Changing a nanobody against a bacterial DUF1844 protein

The target is a bacterial DUF1844 domain-containing protein: MDAKEEVLNREKESEENSKKRESENQIPPLKMSFSLFISSLGMQALMHLGEIVNPLTNKKEQDLKQAKQTIDILEILEQKTKGNLDKDEEQMLKNLLYEVMMKYVEKNK

The starting nanobody, numbered sequentially along its chain: QVQLQESGGGLVQAGGSLRLSCAVSGITFSSARLYWYRQAPGKQRELVAIISIVGKEFYADSAKGRFTISRDNTKNTVYLQMDNLKPEDTAVYYCNAYFGGTDYWGQGTQVTVSS

Predicted starting complex, target first:
Amino acid sequence: MDAKEEVLNREKESEENSKKRESENQIPPLKMSFSLFISSLGMQALMHLGEIVNPLTNKKEQDLKQAKQTIDILEILEQKTKGNLDKDEEQMLKNLLYEVMMKYVEKNK
Amino acid sequence: QVQLQESGGGLVQAGGSLRLSCAVSGITFSSARLYWYRQAPGKQRELVAIISIVGKEFYADSAKGRFTISRDNTKNTVYLQMDNLKPEDTAVYYCNAYFGGTDYWGQGTQVTVSS
């Protein structure tokens, strides 16, 4: 390889490595918001109700005891945040609780 | 010590009504989620109704439109109003309170619906 080609390859690799590192460094940190937090709890409840796949087993599995526990957490949050949520947060929590509780009724046949 | 005591069961003609009560002591009732279950002979226990800590009501399909769950936090009592009763509603009805991660059960009350 001549020296010019080697320098160009090294610059190309350096630029690619910088772009790759810059892209990895620009992965935004996960912002925890109340909406994200209750969404994650809602998904956890749905997973325990067998409505979504458990990523560890790659199967839909039911654990009604754990579902009940997660629903309890959501209800405690509803009580403790009363009067302190914006309109979107309040509506989201209400809808989520309604959905998971109705699924709990359906699965407790 | 936690106690749940059901009452109001009995024998009733089809089409009739009964009101079940469950008095609860030994827990903070206003922080408990309350349930009614029933179990007919030879069958698995089934959920009938739920009332949440904030008073939201949820019903199994077999109960919708006929049964009403309610709670009175001043009397530490949960109720099940059962209307238009059918012979298939014959069962032992159980009160359940979910509080502090634990389920507490009553002894049950017999409801018998004759044709």

All structures and effects on binding described here were computed, and none has been tested in an experiment.

The first step was Y98->S in the nanobody's CDR3, where the tyrosine lay against the target's K68 and D72. The result was about as good a predicted binder, so the starting design stayed. Serine made a hydrogen bond to D72, and new contacts appeared elsewhere, including a hydrogen bond from the binder's N96 to K68. These may have offset the loss of the ring.

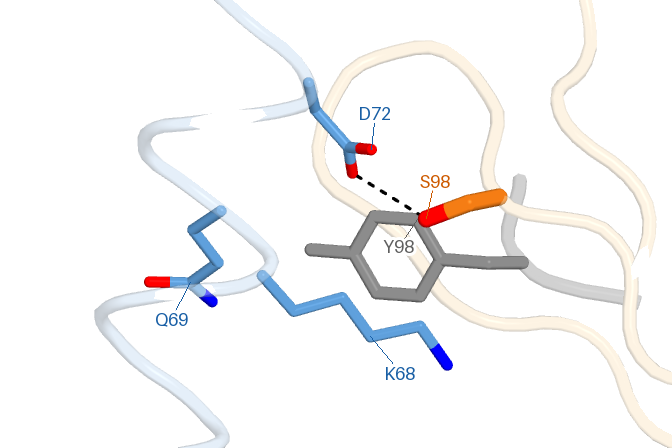
Y98->S beside the target's K68, Q69 and D72, with the old side chain in gray, the new one in orange and target residues in blue. Here and below, any dashes link polar atoms that lie close in one sampled model; the discussion ignores those that don't recur across predictions.

Next came Y35->I in CDR1, replacing a tyrosine that rested on the target's K68. This made a poorer predicted binder, with no reliable placement on the target. An aromatic ring can lie along the hydrocarbon stem of a lysine, and the shorter, branched isoleucine may have covered it less well.

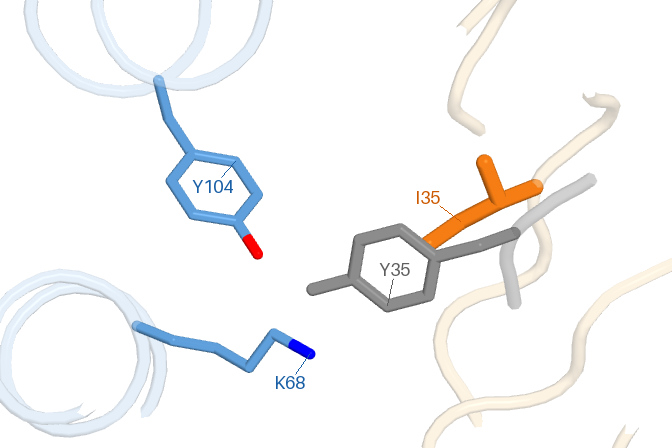
Y35->I with the target's K68 and Y104.

Two CDR1 changes followed together, S30->Q and R33->K. The serine only grazed the target's Q79, while the arginine formed a salt bridge with E75 and leaned on M101. The pair gave a poorer predicted binder whose position was uncertain. Lysine keeps arginine's charge but has less reach and fewer hydrogen bond donors, though the added bulk of glutamine could equally have been responsible.

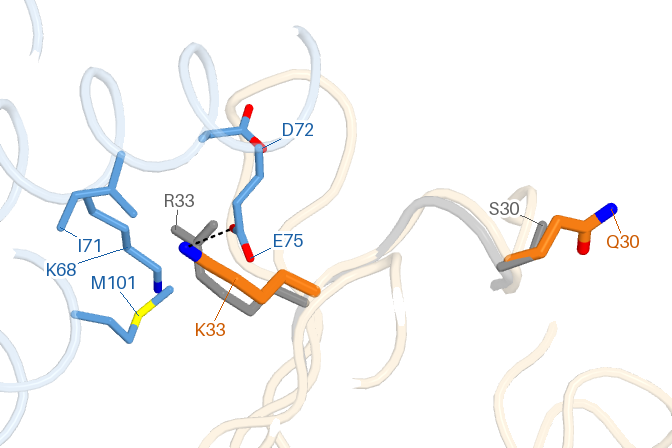
S30->Q and R33->K with the target's K68, I71, D72, E75 and M101.

In CDR2, I53->Y replaced a residue that touched the target's E75 and Q79 and hydrogen bonded to E75 through its backbone. The variant was a poorer predicted binder and could not be placed with confidence. A large, rigid ring may have been hard to fit while keeping the backbone close to E75.

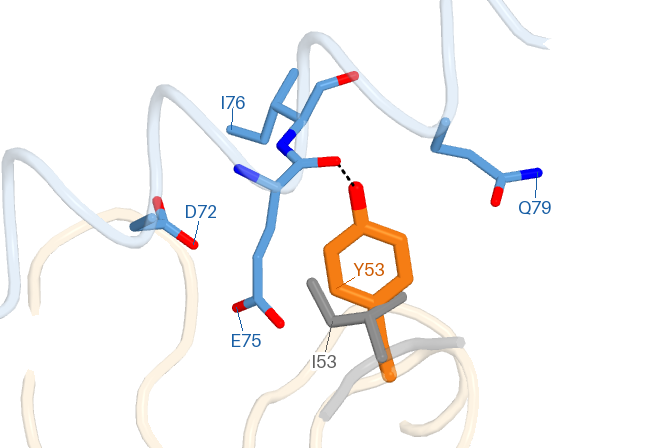
I53->Y with the target's D72, E75, I76 and Q79.

The next step combined S52->H in CDR2 with Y98->G in CDR3. The serine had only slight contact with the target's E75, and the tyrosine lay on K68 and D72. Again the outcome was a poorer predicted binder without a dependable model of the complex. Histidine could have crowded the interface, or glycine could have loosened CDR3, and this step could not separate the two.

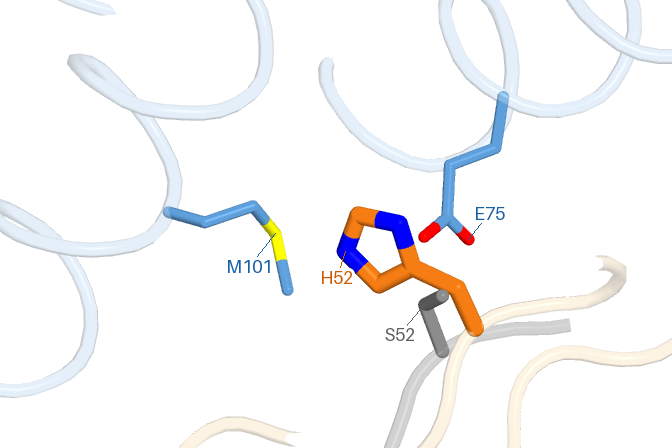
S52->H with the target's E75 and M101.

I53->L returned to the isoleucine that sat against the target's E75 and Q79. This was a comparable predicted binder, and the starting design was retained. Leucine preserved the backbone hydrogen bond and the packing against E75, and touched I76 in place of Q79. Given the tyrosine result, the position seemed to tolerate a change of shape more readily than a gain in size.

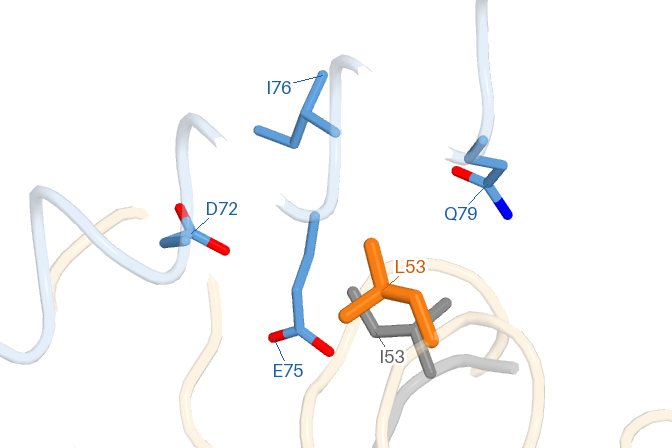
I53->L with the target's D72, E75, I76 and Q79.

Y35->R put an arginine in place of the CDR1 tyrosine lying on the target's K68. A poorer predicted binder resulted, with no clear position on the target. Arginine would bring a positive charge near the lysine, but since neutral isoleucine also did badly, loss of the ring was the simpler explanation for both.

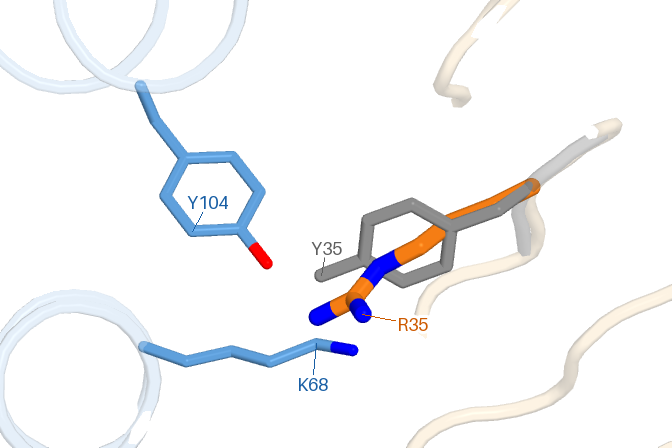
Y35->R, laid onto the earlier design's pose, with the target's K68 and Y104.

F58->L changed a CDR2 phenylalanine that nestled against the target's Y98, M101 and M102. The leucine version was a poorer predicted binder, and its placement was unreliable. Methionines and tyrosines pack well against a flat aromatic face, and leucine, although hydrophobic, probably covered too little of this patch.

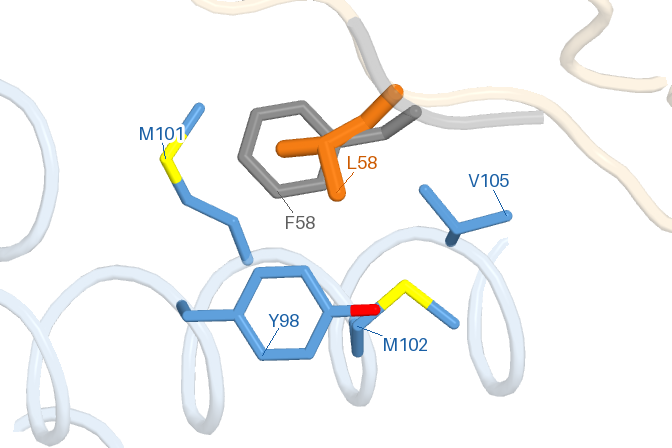
F58->L with the target's Y98, M101, M102 and V105.

S52->W was then tried alone, at the CDR2 serine that just brushed the target's E75. It produced a poorer predicted binder with no settled pose. Light contact need not mean spare room: the largest side chain may simply not have fitted here, which would also be consistent with the earlier histidine variant.

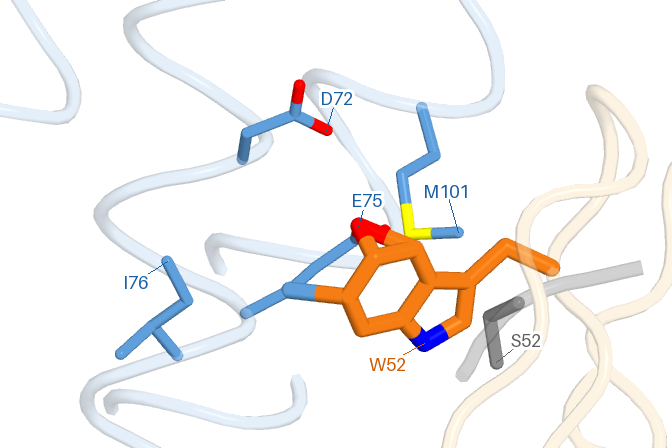
S52->W with the target's D72, E75, I76 and M101.

K56->R exchanged one positive residue for another in CDR2, where the lysine formed a salt bridge with the target's E78. This was a better predicted binder and became the best design so far. Arginine kept the salt bridge, packed against the target's K94 and hydrogen bonded to that residue's backbone. Its broad guanidinium group can serve several partners at once, which likely explained the gain.

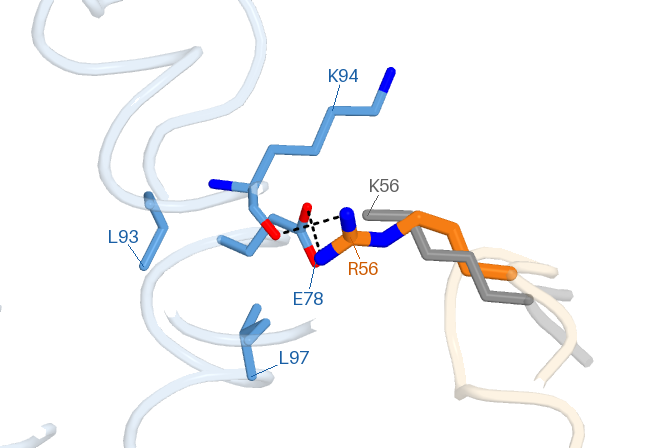
K56->R with the target's E78, L93, K94 and L97.

With R56 carried forward, F58->V revisited the phenylalanine on the target's Y98, M101 and M102. The change left a poorer predicted binder than the best design so far, with an uncertain pose. Valine is smaller still than leucine, and the two results suggested that this patch needed the breadth of a ring.

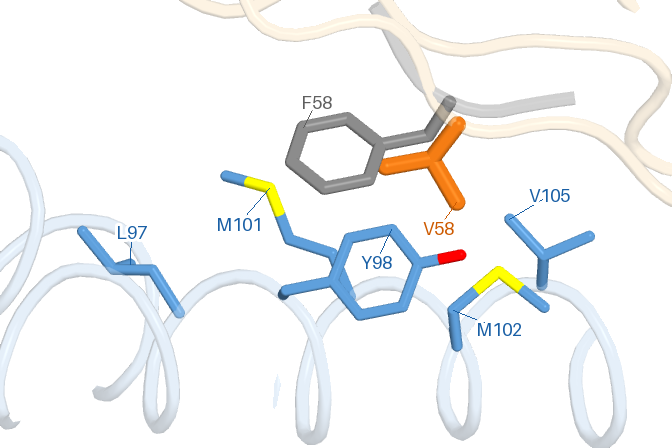
F58->V with the target's L97, Y98, M101, M102 and V105.

I50->Y, also in CDR2, replaced an isoleucine in contact with the target's M101 and V105. This one was a much poorer predicted binder and could not be positioned reliably. The isoleucine probably fitted snugly against these hydrophobic residues, leaving little space for a long ring with a polar tip.

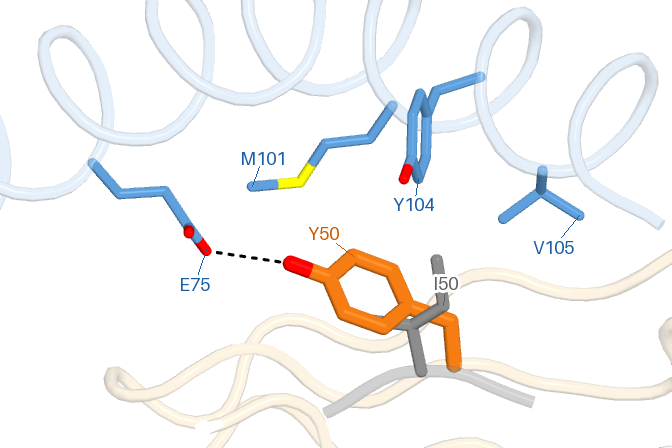
I50->Y with the target's E75, M101, Y104 and V105.

Y98->K placed a lysine in CDR3 where the binder's tyrosine met the target's K68 and D72. It too was a much poorer predicted binder, lacking a trustworthy pose. Lysine could in principle have paired with D72, but it would also have been near the positive K68. Since serine had been tolerated, the added charge was a likelier cause than the missing ring.

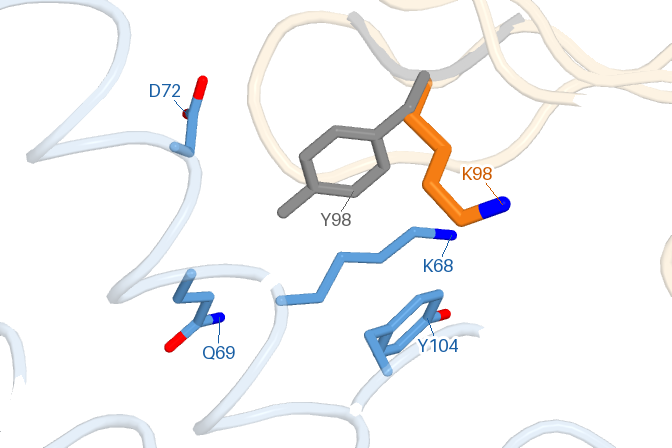
Y98->K, laid onto the earlier design's pose, with the target's K68, Q69, D72 and Y104.

R56->Y replaced the CDR2 arginine that paired with the target's E78 and contacted K94. The result was a much poorer predicted binder, and where it sat was unclear. Tyrosine cannot form the salt bridge that both lysine and arginine had made, so a positive charge facing E78 appeared to matter.

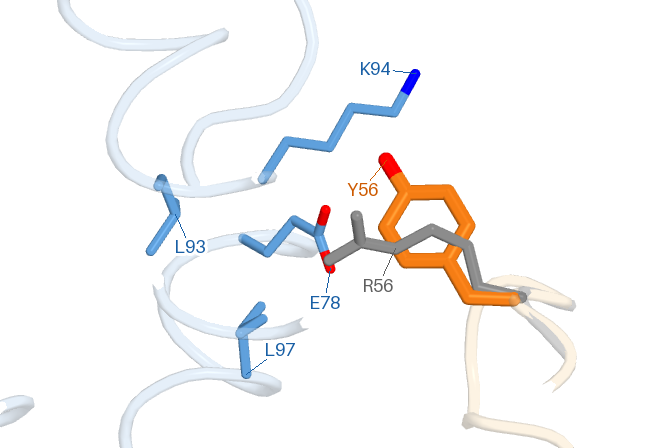
R56->Y, laid onto the earlier design's pose, with the target's E78, L93, K94 and L97.

Y35->I was then tried in the design carrying R56, where the CDR1 tyrosine still rested on the target's K68. As before, it gave a poorer predicted binder with no dependable placement. The extra contacts from R56 apparently did not make the ring dispensable.

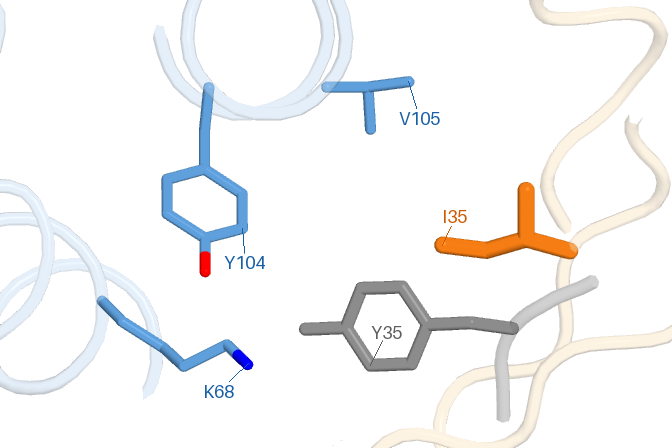
Y35->I with the target's K68, Y104 and V105.

R33->D in CDR1 and Y98->L in CDR3 came together. The arginine had bridged to the target's E75 and touched M101, and the tyrosine had lain on K68 and D72. The pair made a much better predicted binder, and both changes joined R56 in the best design so far. The nanobody shifted on the target. D33 formed a salt bridge with K68, although it was also close to the like-charged D72, and L98 packed against the target's Y104.

Elsewhere, the binder's Y35 left K68 for K109, which its Y37 also touched, and its L47 reached M102. Its I50 lost contact with V105, and its I53 lost the backbone hydrogen bond to E75. The gain probably reflected this rearrangement as a whole. Neither change was tried alone, so neither could be given the credit.

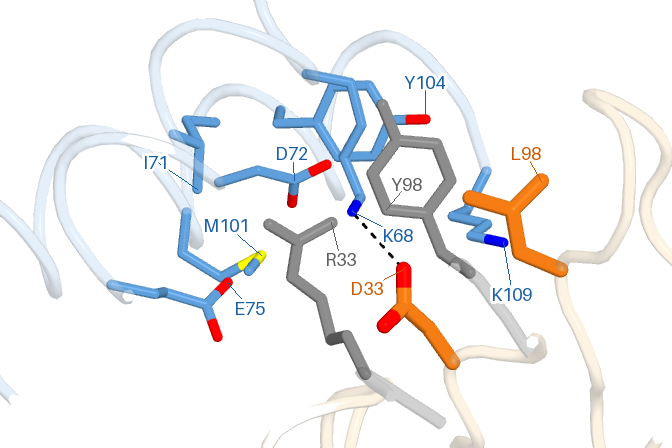
R33->D and Y98->L with the target's K68, I71, D72, E75, M101, Y104 and K109.

F58->Y added a hydroxyl to the CDR2 ring, which in the shifted pose touched the target's E75, L97, Y98, M101 and M102. This yielded a better predicted binder and was kept. Tyrosine held all of those contacts and added a hydrogen bond to E75, while the binder's R56 gained contact with L97. Unlike leucine and valine, it preserved the aromatic face, and it likely helped by offering a partner to the glutamate at the edge of the patch.

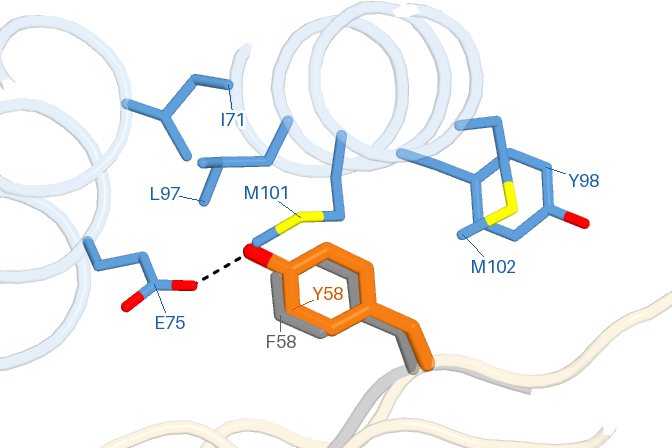
F58->Y with the target's I71, E75, L97, Y98, M101 and M102.

The best design overall carried R33->D, K56->R, F58->Y and Y98->L. It was a much better predicted binder than the starting nanobody, with a confidently modeled interface.

Its sequence: QVQLQESGGGLVQAGGSLRLSCAVSGITFSSADLYWYRQAPGKQRELVAIISIVGREYYADSAKGRFTISRDNTKNTVYLQMDNLKPEDTAVYYCNALFGGTDYWGQGTQVTVSS

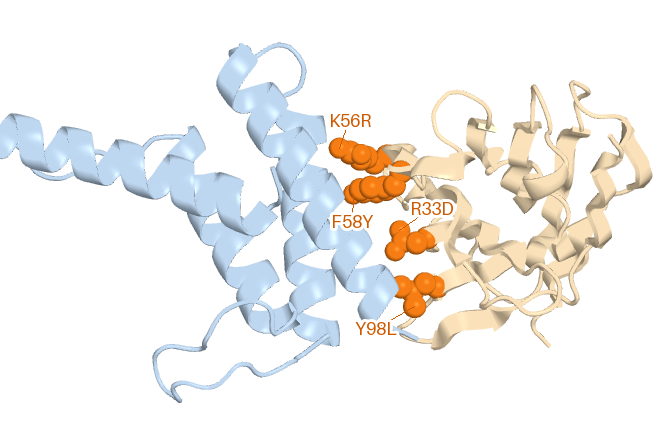
The whole final complex, with the target in pale blue, the binder in pale orange and the side chains that differ from the start as orange spheres.

The predictions favor a binder that covers the target's hydrophobic helical patch of L97, Y98, M101, M102 and V105 and pairs with the charged residues beside it. CDR2 carries much of this interface. It does best with an aromatic ring at binder position 58, preferably a tyrosine that can reach the target's E75, and a compact hydrophobic residue at 50 against M101. A positive residue at 56 meets the target's E78, with arginine preferred to lysine. A small serine at 52 hydrogen bonds to E75, while V54 lies against E75 and Q79. The binder's framework extends the coverage, with Y37 on V105, L47 on M102 and V105, and K64 on the target's Y98, which also hydrogen bonds to the backbone of the binder's Y59.

Near the target's K68, the predictions favor aspartate at binder position 33 together with leucine at 98. They support these only as a pair, and L98 was not among the main contacts in the final model. They disfavor bulky rings at binder positions 50, 52 and 53, smaller aliphatic residues at 58, loss of the positive charge at 56, lysine at 98, and isoleucine or arginine in place of Y35. Those changes were all tried before the pose shifted, so the cautions apply most firmly to the original arrangement.